Researcher: The target is a PerC family transcriptional regulator from Kluyvera: MSAEINALIVLAQLNETKGFYRRALRLWREISTHFDADKAQCRLASEKIDNCSLHLRIKSPHDAPAGNDKKQHVERDKLKIQQLLKQGYSIKEVQHMTGRSSAFIYKYNPRSKPIH
The starting design is a 94-residue minibinder: PGLSPEEYRALARREREERSAELAVLYPITRTLSRIVQATIAALNYVMRNGGGEEAARLAALYRRILKVLFAIQAVVEERLPLLEMQQADDADD

Predicted starting complex, target first:
């Protein structure tokens, strides 16, 4: 059994336990395609790929309930946007740095009026 | 930036339309990739469980190479898709 595969499995399991399913998914995909993976390791990785994928789809914004998580993300991202715009970054640059839409960024620009 | 409220709304609409078009392409691709990946994984597991000899080893290696390509494509889409969905949700609040 390769020491590399054992290390990947331990790391994938750790990320899964911490709820970092995208990181775990990348690791399980690497394990499933690894040259040295045996039958049991490949089967385990296949099952974990399905499990991690399911968790990521359950957390889809389409199915997520409205609530405090949305408000917390808005406040965090609002402050970051204001800081970046104050530093002179363009709306396009801020969009790439935050992942928010131009409309969201413009809405929280400290020099623009609220849209609502 | 120096956009008027009207220019800002036009920009936001154009971005929303572009995102909707990209999502309309990415969703079917994601579903199809998932099905092909699941079938390829099942084929790999079958060959490894039931296989003996050189032919089974060659088939397993082939399926692993195919999966590496499919996973690489999936990784690109999976990084892009949540970003677009968050941006659509942002615009829906307007």
């Amino acid at each position: 059994m390769s020491a590399e595969i054992n290390a990947l499995i331990v790391l994938a399991q750790l990320n899964e336990t911490k709820g970092f399913y995208r990181r775990a998914l990348r690791l399980w995909r690497e394990i499933s395609t690894h040259f040295d993976a045996d039958k049991a390791q490949c089967r385990l990785a296949s099952e974990k790929i399905d499990n991690c994928s399911l968790h990521l789809r359950i957390k889809s914004p389409h199915d997520a309930p409205a609530g405090n998580d949305k408000k917390q993300h808005v406040e965090r991202d609002k402050l970051k946007i204001q800081q970046l715009l104050k530093q002179g970054y363009s709306i396009k640059e801020v969009q790439h740095m935050t992942g928010r839409s131009s409309a969201f960024i413009y809405k929280y620009n400290p020099r623009s009026k609220p849209i609502h | 930036p120096g956009l008027s409220p009207e220019e800002y709304r036009a920009l936001a609409r154009r971005e929303r339309e572009e995102r909707s078009a990209e999502l309309a392409v990415l969703y079917p691709i994601t579903r199809t990739l998932s099905r092909i990946v699941q079938a390829t994984i099942a084929a790999l597991n079958y060959v490894m469980r039931n296989g003996g000899g050189e032919e089974a080893a060659r088939l397993a290696a082939l399926y692993r190479r195919i999966l590496k390509v499919l996973f690489a494509i999936q990784a690109v889409v999976e990084e892009r898709l949540p970003l677009l969905e968050m941006q659509q949700a942002d615009d829906a609040d307007d």
Where does it sit?

Modeller: Its two helices lie across the target's R22, R29, T33 and C42 and reach a second patch running from G99 to Y106. Every structure and binding outcome here is computed, not measured. Each variant makes its swaps in the parent sequence, the best binder so far, and is compared with it.

Researcher: Say whether N45F with F71W raises predicted binding.

Modeller: It doesn't; it lowers it sharply, leaving no reliable pose. In helix 1, N45 hydrogen-bonds to the target's S46, and in helix 2, F71 rests on the target's R29, T33 and I49. Phenylalanine cannot make that bond and tryptophan may crowd its site, so either could be responsible.

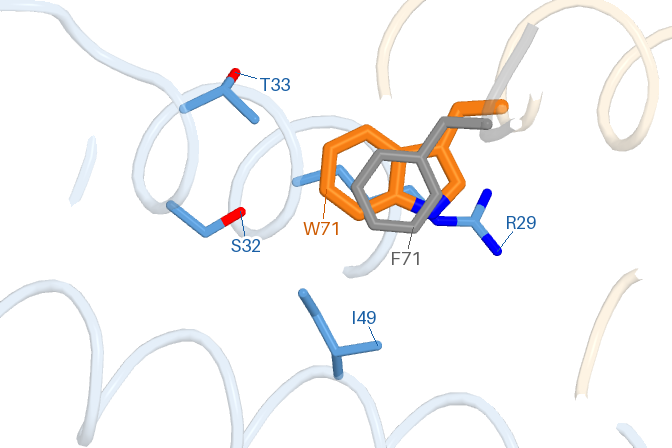
F71W beside target R29, S32, T33 and I49, with the old side chain gray, the new one orange and target residues blue. Only one of the repeated predictions is pictured each time, with dashes for its possible hydrogen bonds; the text counts only contacts that most of the models share.

Researcher: Is the L3M and L67V variant predicted to improve on the parent sequence?

Modeller: No, it is a big step backward, with no dependable placement. L3, in the opening loop, bonds to the target's Y106 through its backbone, which methionine could also do. L67, in helix 2, only grazes the target's T33. These contacts don't explain the loss.

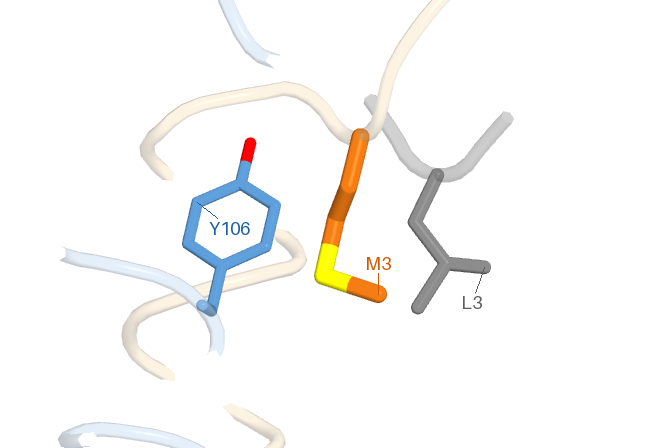
L3M beside target Y106.

Researcher: Do R19H and D90K improve complementarity at the interface?

Modeller: No, modelled binding worsens greatly, and the docking becomes uncertain. R19, in helix 1, just brushes the target's S101. D90, in helix 2, lies against the target's F104 and forms a salt bridge with its R100. Lysine probably turns that attraction into repulsion, though the swap isn't tested alone.

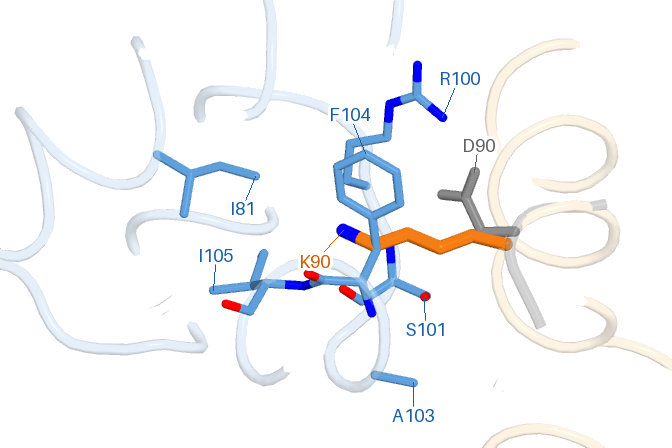
D90K laid onto the parent's pose, near target R100, S101 and F104.

Researcher: What do V76P and D94Y do to affinity?

Modeller: They raise predicted affinity, making this the parent sequence. Neither position holds a steady target contact before or after. Elsewhere, the binder's L11 gains the target's Y106, and its Q87 trades a bond to the target's G99 backbone for one to Q95, while the binder's Q74 and L83 lose some packing. Proline may bend helix 2 and reseat it, but the terminal tyrosine's share is unknown.

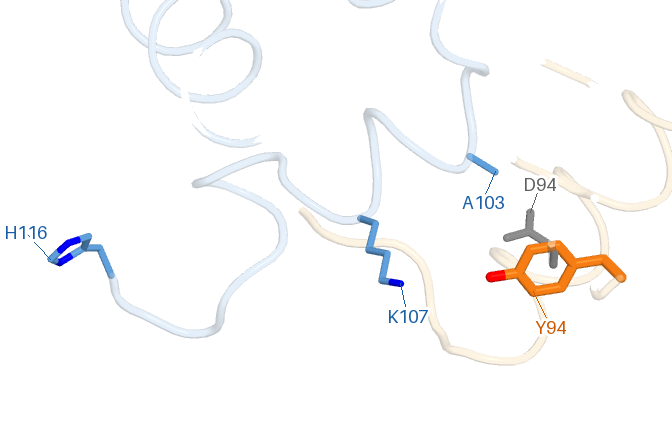
D94Y with target A103, K107 and H116.

Researcher: Say whether P1L with E85S strengthens binding.

Modeller: It doesn't; predicted binding falls steeply, and no clear pose emerges. P1, at the binder's tip, skims the target's R111, and E85, in helix 2, skims the target's P61 and K70. Serine removes a charge and favors helices less, but such faint contacts offer little explanation.

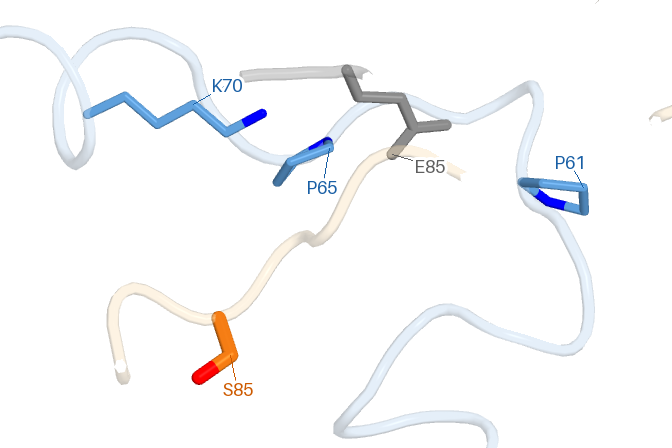
E85S laid onto the parent's pose, near target P61, P65 and K70.

Researcher: Is N45F with Y94D an improvement?

Modeller: No, a major predicted setback, without a trustworthy pose. N45 now sits lightly against the target's C42, R43 and S46, while Y94 has no lasting partner. Both variants containing N45F fare badly, suggesting that a bulky ring suits this partly polar spot poorly, though neither isolates it.

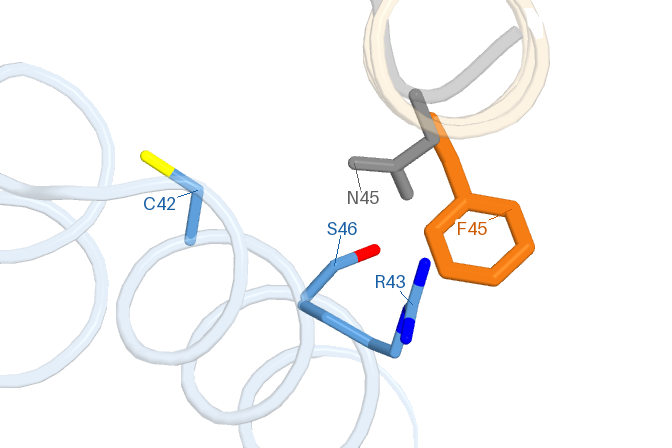
N45F beside target C42, R43 and S46.

Researcher: Do Y27M and E79A make a better fit?

Modeller: No, computed binding is far worse, and the binder's position is unresolved. Y27, in helix 1, leans on the target's P61, and E79, in helix 2, on the target's R22. Aromatic rings stack well on proline and acids complement arginine, so either loss could matter.

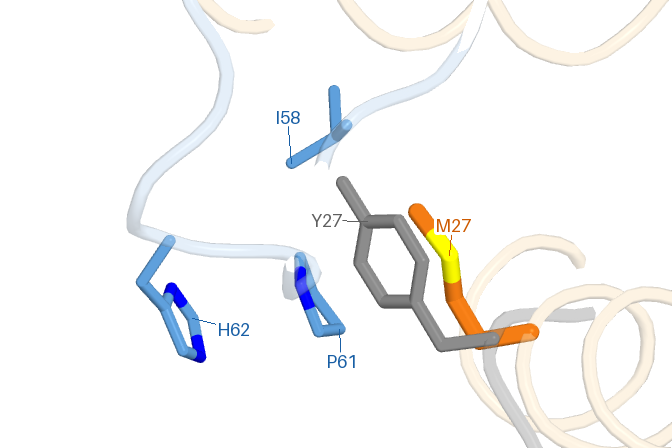
Y27M with target I58, P61 and H62.

Researcher: What do R31K and F71H do to affinity?

Modeller: They lower it in the prediction. R31, in helix 1, hydrogen-bonds to the target's H62, whereas the shorter lysine finds no steady partner. H71 keeps the target's R29 and adds a bond to S32, but loses T33. The binder's L67 also leaves that threonine, and its Q74 stops bonding to the target's R29. New packing by the binder's I41 and N45 apparently cannot compensate.

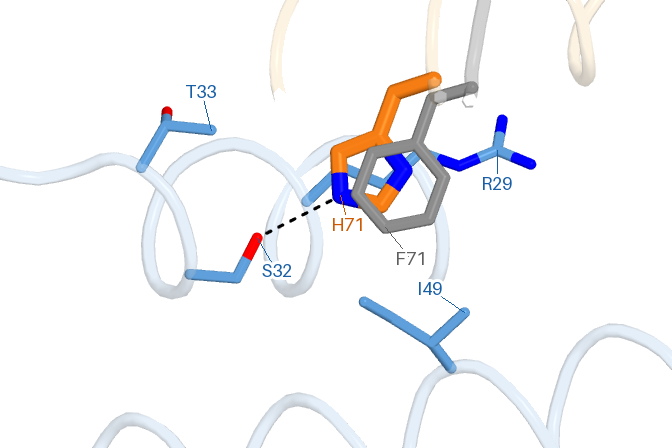
F71H among target R29, S32, T33 and I49.

Researcher: Say whether R31K with E79L raises binding.

Modeller: It doesn't; modelled binding drops heavily, with no convincing arrangement. Lysine again threatens the bond to the target's H62, and leucine removes the negative charge beside the target's R22. Both replacements of E79 accompany large losses, which hints that the acid matters, but each has a companion swap.

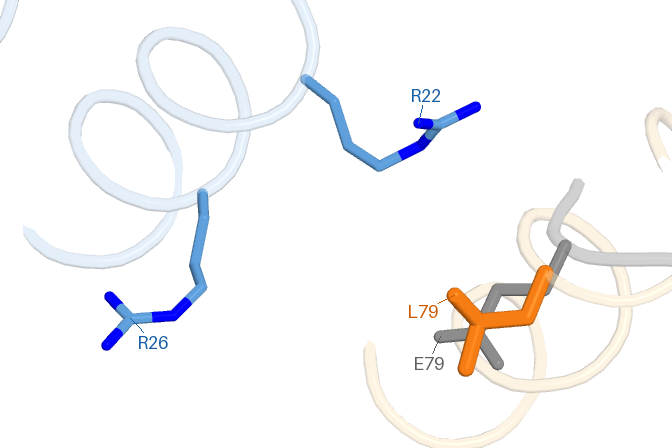
E79L beside target R22 and R26.

Researcher: Does the Y8W and L67I variant beat the parent sequence?

Modeller: No, it is predicted to be much weaker, and its pose is doubtful. Y8, in helix 1, nestles against the target's A103 and K107, and L67 now rests on the target's T33. Tryptophan may be too large, while isoleucine, like valine earlier, branches near the backbone and suits a helix less than leucine.

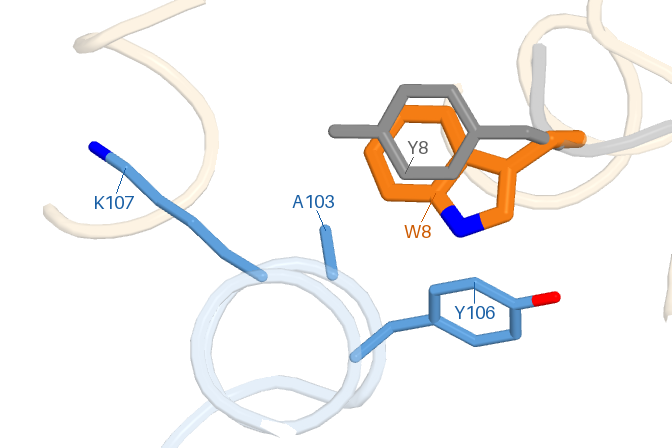
Y8W with target A103, Y106 and K107.

Researcher: Do G2L and K68H improve complementarity?

Modeller: No, predicted binding worsens severely, and no placement is secure. G2, in the opening loop, is in faint contact with the target's R111 and S112, while K68, in helix 2, lies along the target's T33. Losing glycine's flexibility or lysine's reach might be the cause.

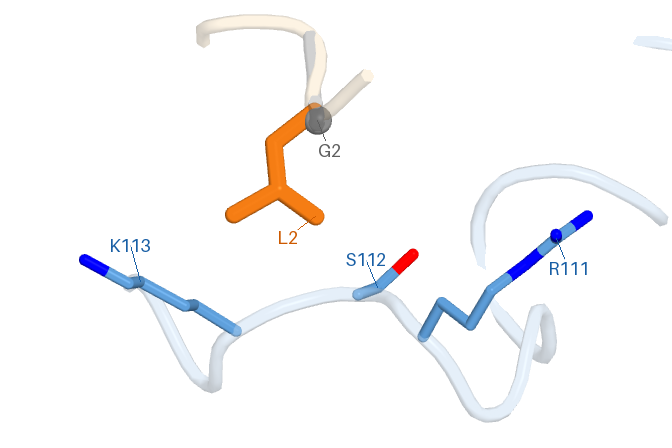
G2L near target R111, S112 and K113.

Researcher: What do T30Y and M48Q do to affinity?

Modeller: They cut predicted affinity sharply, leaving the docking unsettled. Both are in helix 1, where T30 meets the target's P61 and M48 spreads across the target's D38, K39 and C42. Polar glutamine may replace methionine's greasy surface poorly, or tyrosine may not fit this pose.

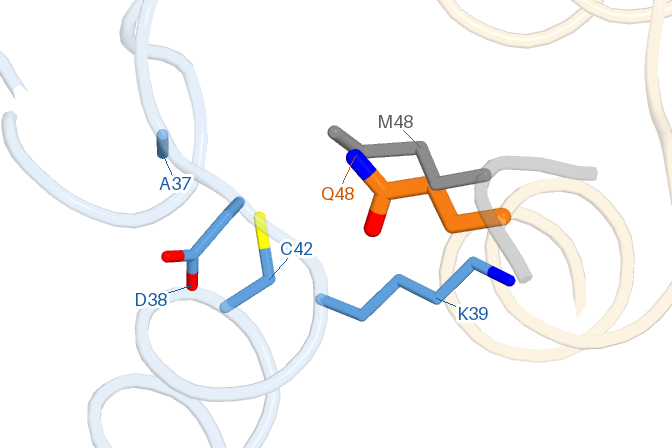
M48Q beside target A37, D38, K39 and C42.

Researcher: Say whether S34D with Q38E raises binding.

Modeller: It does in the prediction, and this becomes the parent sequence. Previously, S34 grazed the target's K59 and Q38 bonded to the target's D50. Now the pose shifts, and both helix 1 acids form salt bridges with the target's R29. The binder's V37 and I41 also settle against that arginine, and I41 reaches the target's T33, while the binder's M48 and R64 give up some contacts. Matching the arginine's charge plausibly drives the gain, though neither acid earns credit alone.

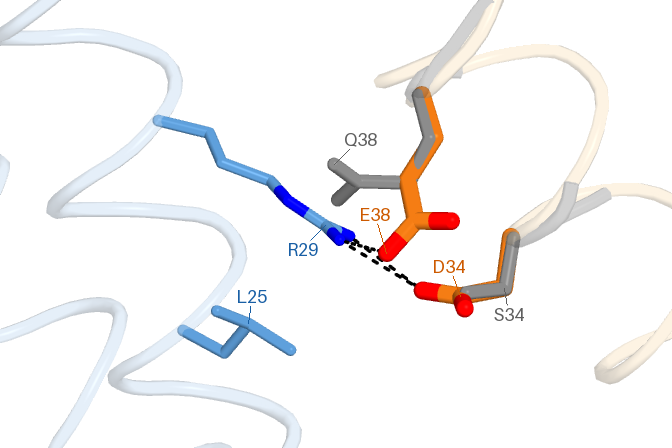
S34D and Q38E near target L25 and R29, with the old binder laid onto the new pose.

Researcher: Is R64L with E78G an improvement?

Modeller: No, a large step backward in the model, with no credible pose. In helix 2, R64 bonds to the target's T33 backbone and lies on its F35. E78 contacts the target's R22, R23 and R26, forming a salt bridge with the last. Both polar links become impossible, and glycine probably loosens the helix too.

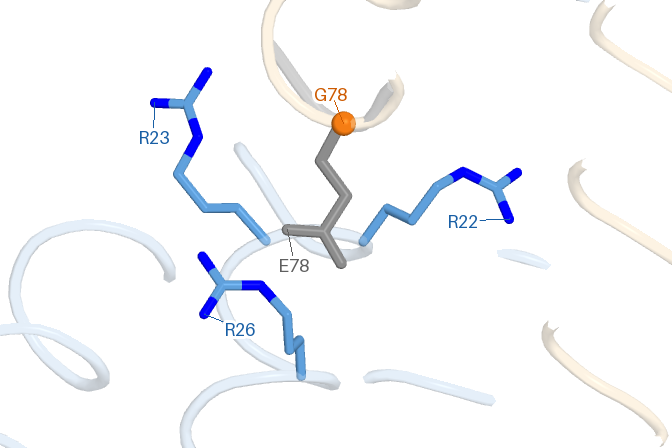
E78G laid onto the parent's pose, beside target R22, R23 and R26.

Researcher: Do E15Y and L44Y improve the fit?

Modeller: No, predicted binding is essentially unchanged, so the parent sequence stays. In helix 1, E15 hydrogen-bonds to the side chain and backbone of the target's S102, whereas Y15 packs against the target's I91 and S102. Y44 keeps leucine's contact with the target's T33. The binder's E18 and D90 gain salt bridges to the target's K92 and K70, respectively, so new contacts may offset the lost bonds.

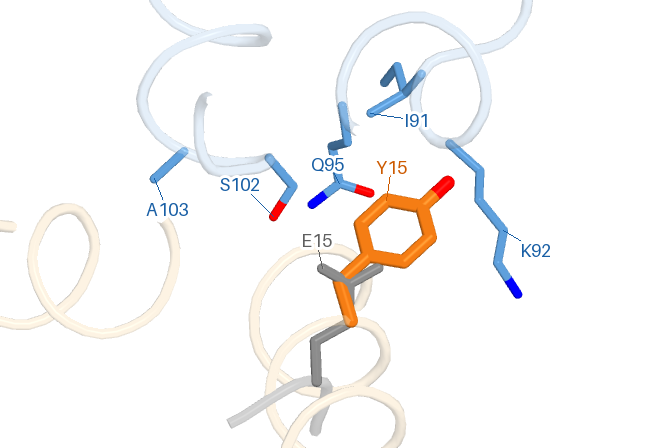
E15Y among target I91, K92, Q95, S102 and A103.

Researcher: What do T30Y and Y94D do to affinity?

Modeller: They raise computed affinity, giving a new parent sequence. T30 hardly reaches the target's R22, but Y30 lies against it, as aromatic rings often do with arginine. The restored D94 just brushes the target's K107. The binder's E15 gains a bond to the target's Q95, and its L83 and M86 meet the target's G99, though its L3 loses packing on the target's Y106. Both swaps appeared earlier in much weaker variants, so their value probably depends on the companion swap or the shifted pose.

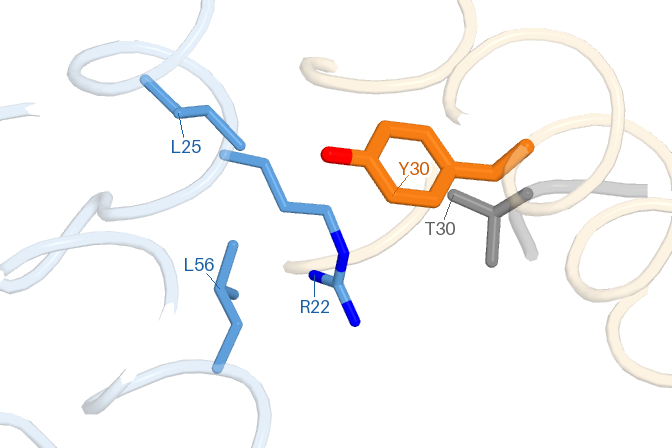
T30Y beside target R22, L25 and L56.

Researcher: Say whether E85R with Q87N raises binding.

Modeller: It doesn't; predicted binding plunges, and the pose becomes unreliable. E85 now forms a salt bridge with the target's R22, which arginine would be expected to repel. Q87, also in helix 2, bonds to the target's G99 backbone and lies against its R100 and S101, where asparagine may fall short.

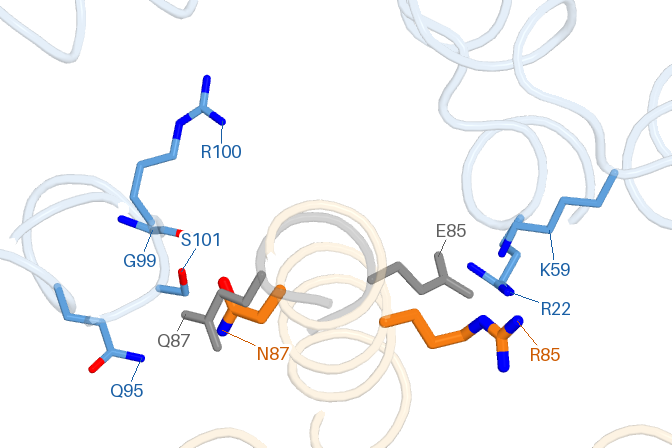
Q87N and E85R laid onto the parent's pose, with target R22, G99, R100 and S101.

Researcher: Does the Q74M and E78M variant improve on the parent sequence?

Modeller: No, it is predicted to be far worse, although it still docks. Position 74 makes only glancing contact either way. M78 still lies against the target's R22, R23 and R26 and adds a backbone bond to R23, but the salt bridge to R26 disappears. The binder's L11 and V37 lose packing too, and its P82 moves from the target's F20 to D63. Together with E78G, this suggests that position 78 needs charge as well as bulk.

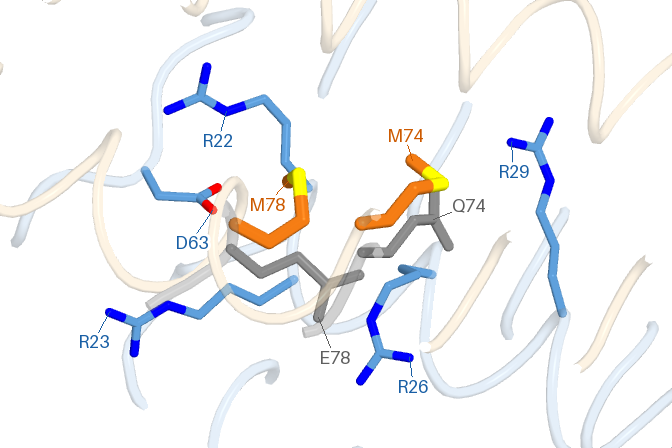
E78M and Q74M with target R22, R23, R26, R29 and D63.

Researcher: Which design is best overall?

Modeller: The one carrying T30Y, S34D, Q38E and V76P, with position 94 back at aspartate. It is predicted to bind far better than the start, with a confidently modelled interface: PGLSPEEYRALARREREERSAELAVLYPIYRTLDRIVEATIAALNYVMRNGGGEEAARLAALYRRILKVLFAIQAPVEERLPLLEMQQADDADD

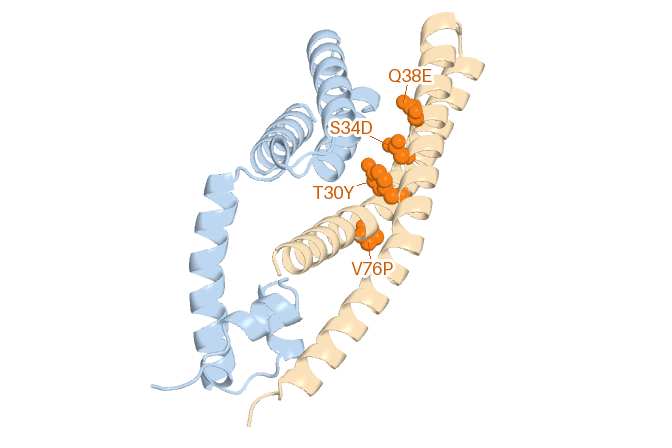
The final complex, target pale blue and binder pale orange, with side chains that differ from the start as orange spheres.

Researcher: What does this target want from a binder?

Modeller: The predictions favor acids facing its arginines: the binder's D34 at the target's R29, E78 at R26, E79 at R23, E85 at R22 and D90 at R100. E38 accompanies a gain, but its salt bridge does not persist in the final complex.

They also favor nonpolar and aromatic packing, with the binder's V37, I41, L44, L67 and F71 covering the target's R29 and T33, and its Y30 on the target's R22. At the second patch, the binder's Y8 lies on the target's A103 and Y106, while its E15, Q87 and D91 supply hydrogen bonds around the target's G99 to S102. Proline at binder position 76 is carried along without touching the target steadily.

The predictions argue against removing or reversing the acids at 78, 79, 85 and 90, enlarging the rings at 8 and 71, or shortening R64 and Q87. Tyrosines at 15 and 44 are tolerated together without gain. Since every swap comes paired with another, these preferences remain inferences.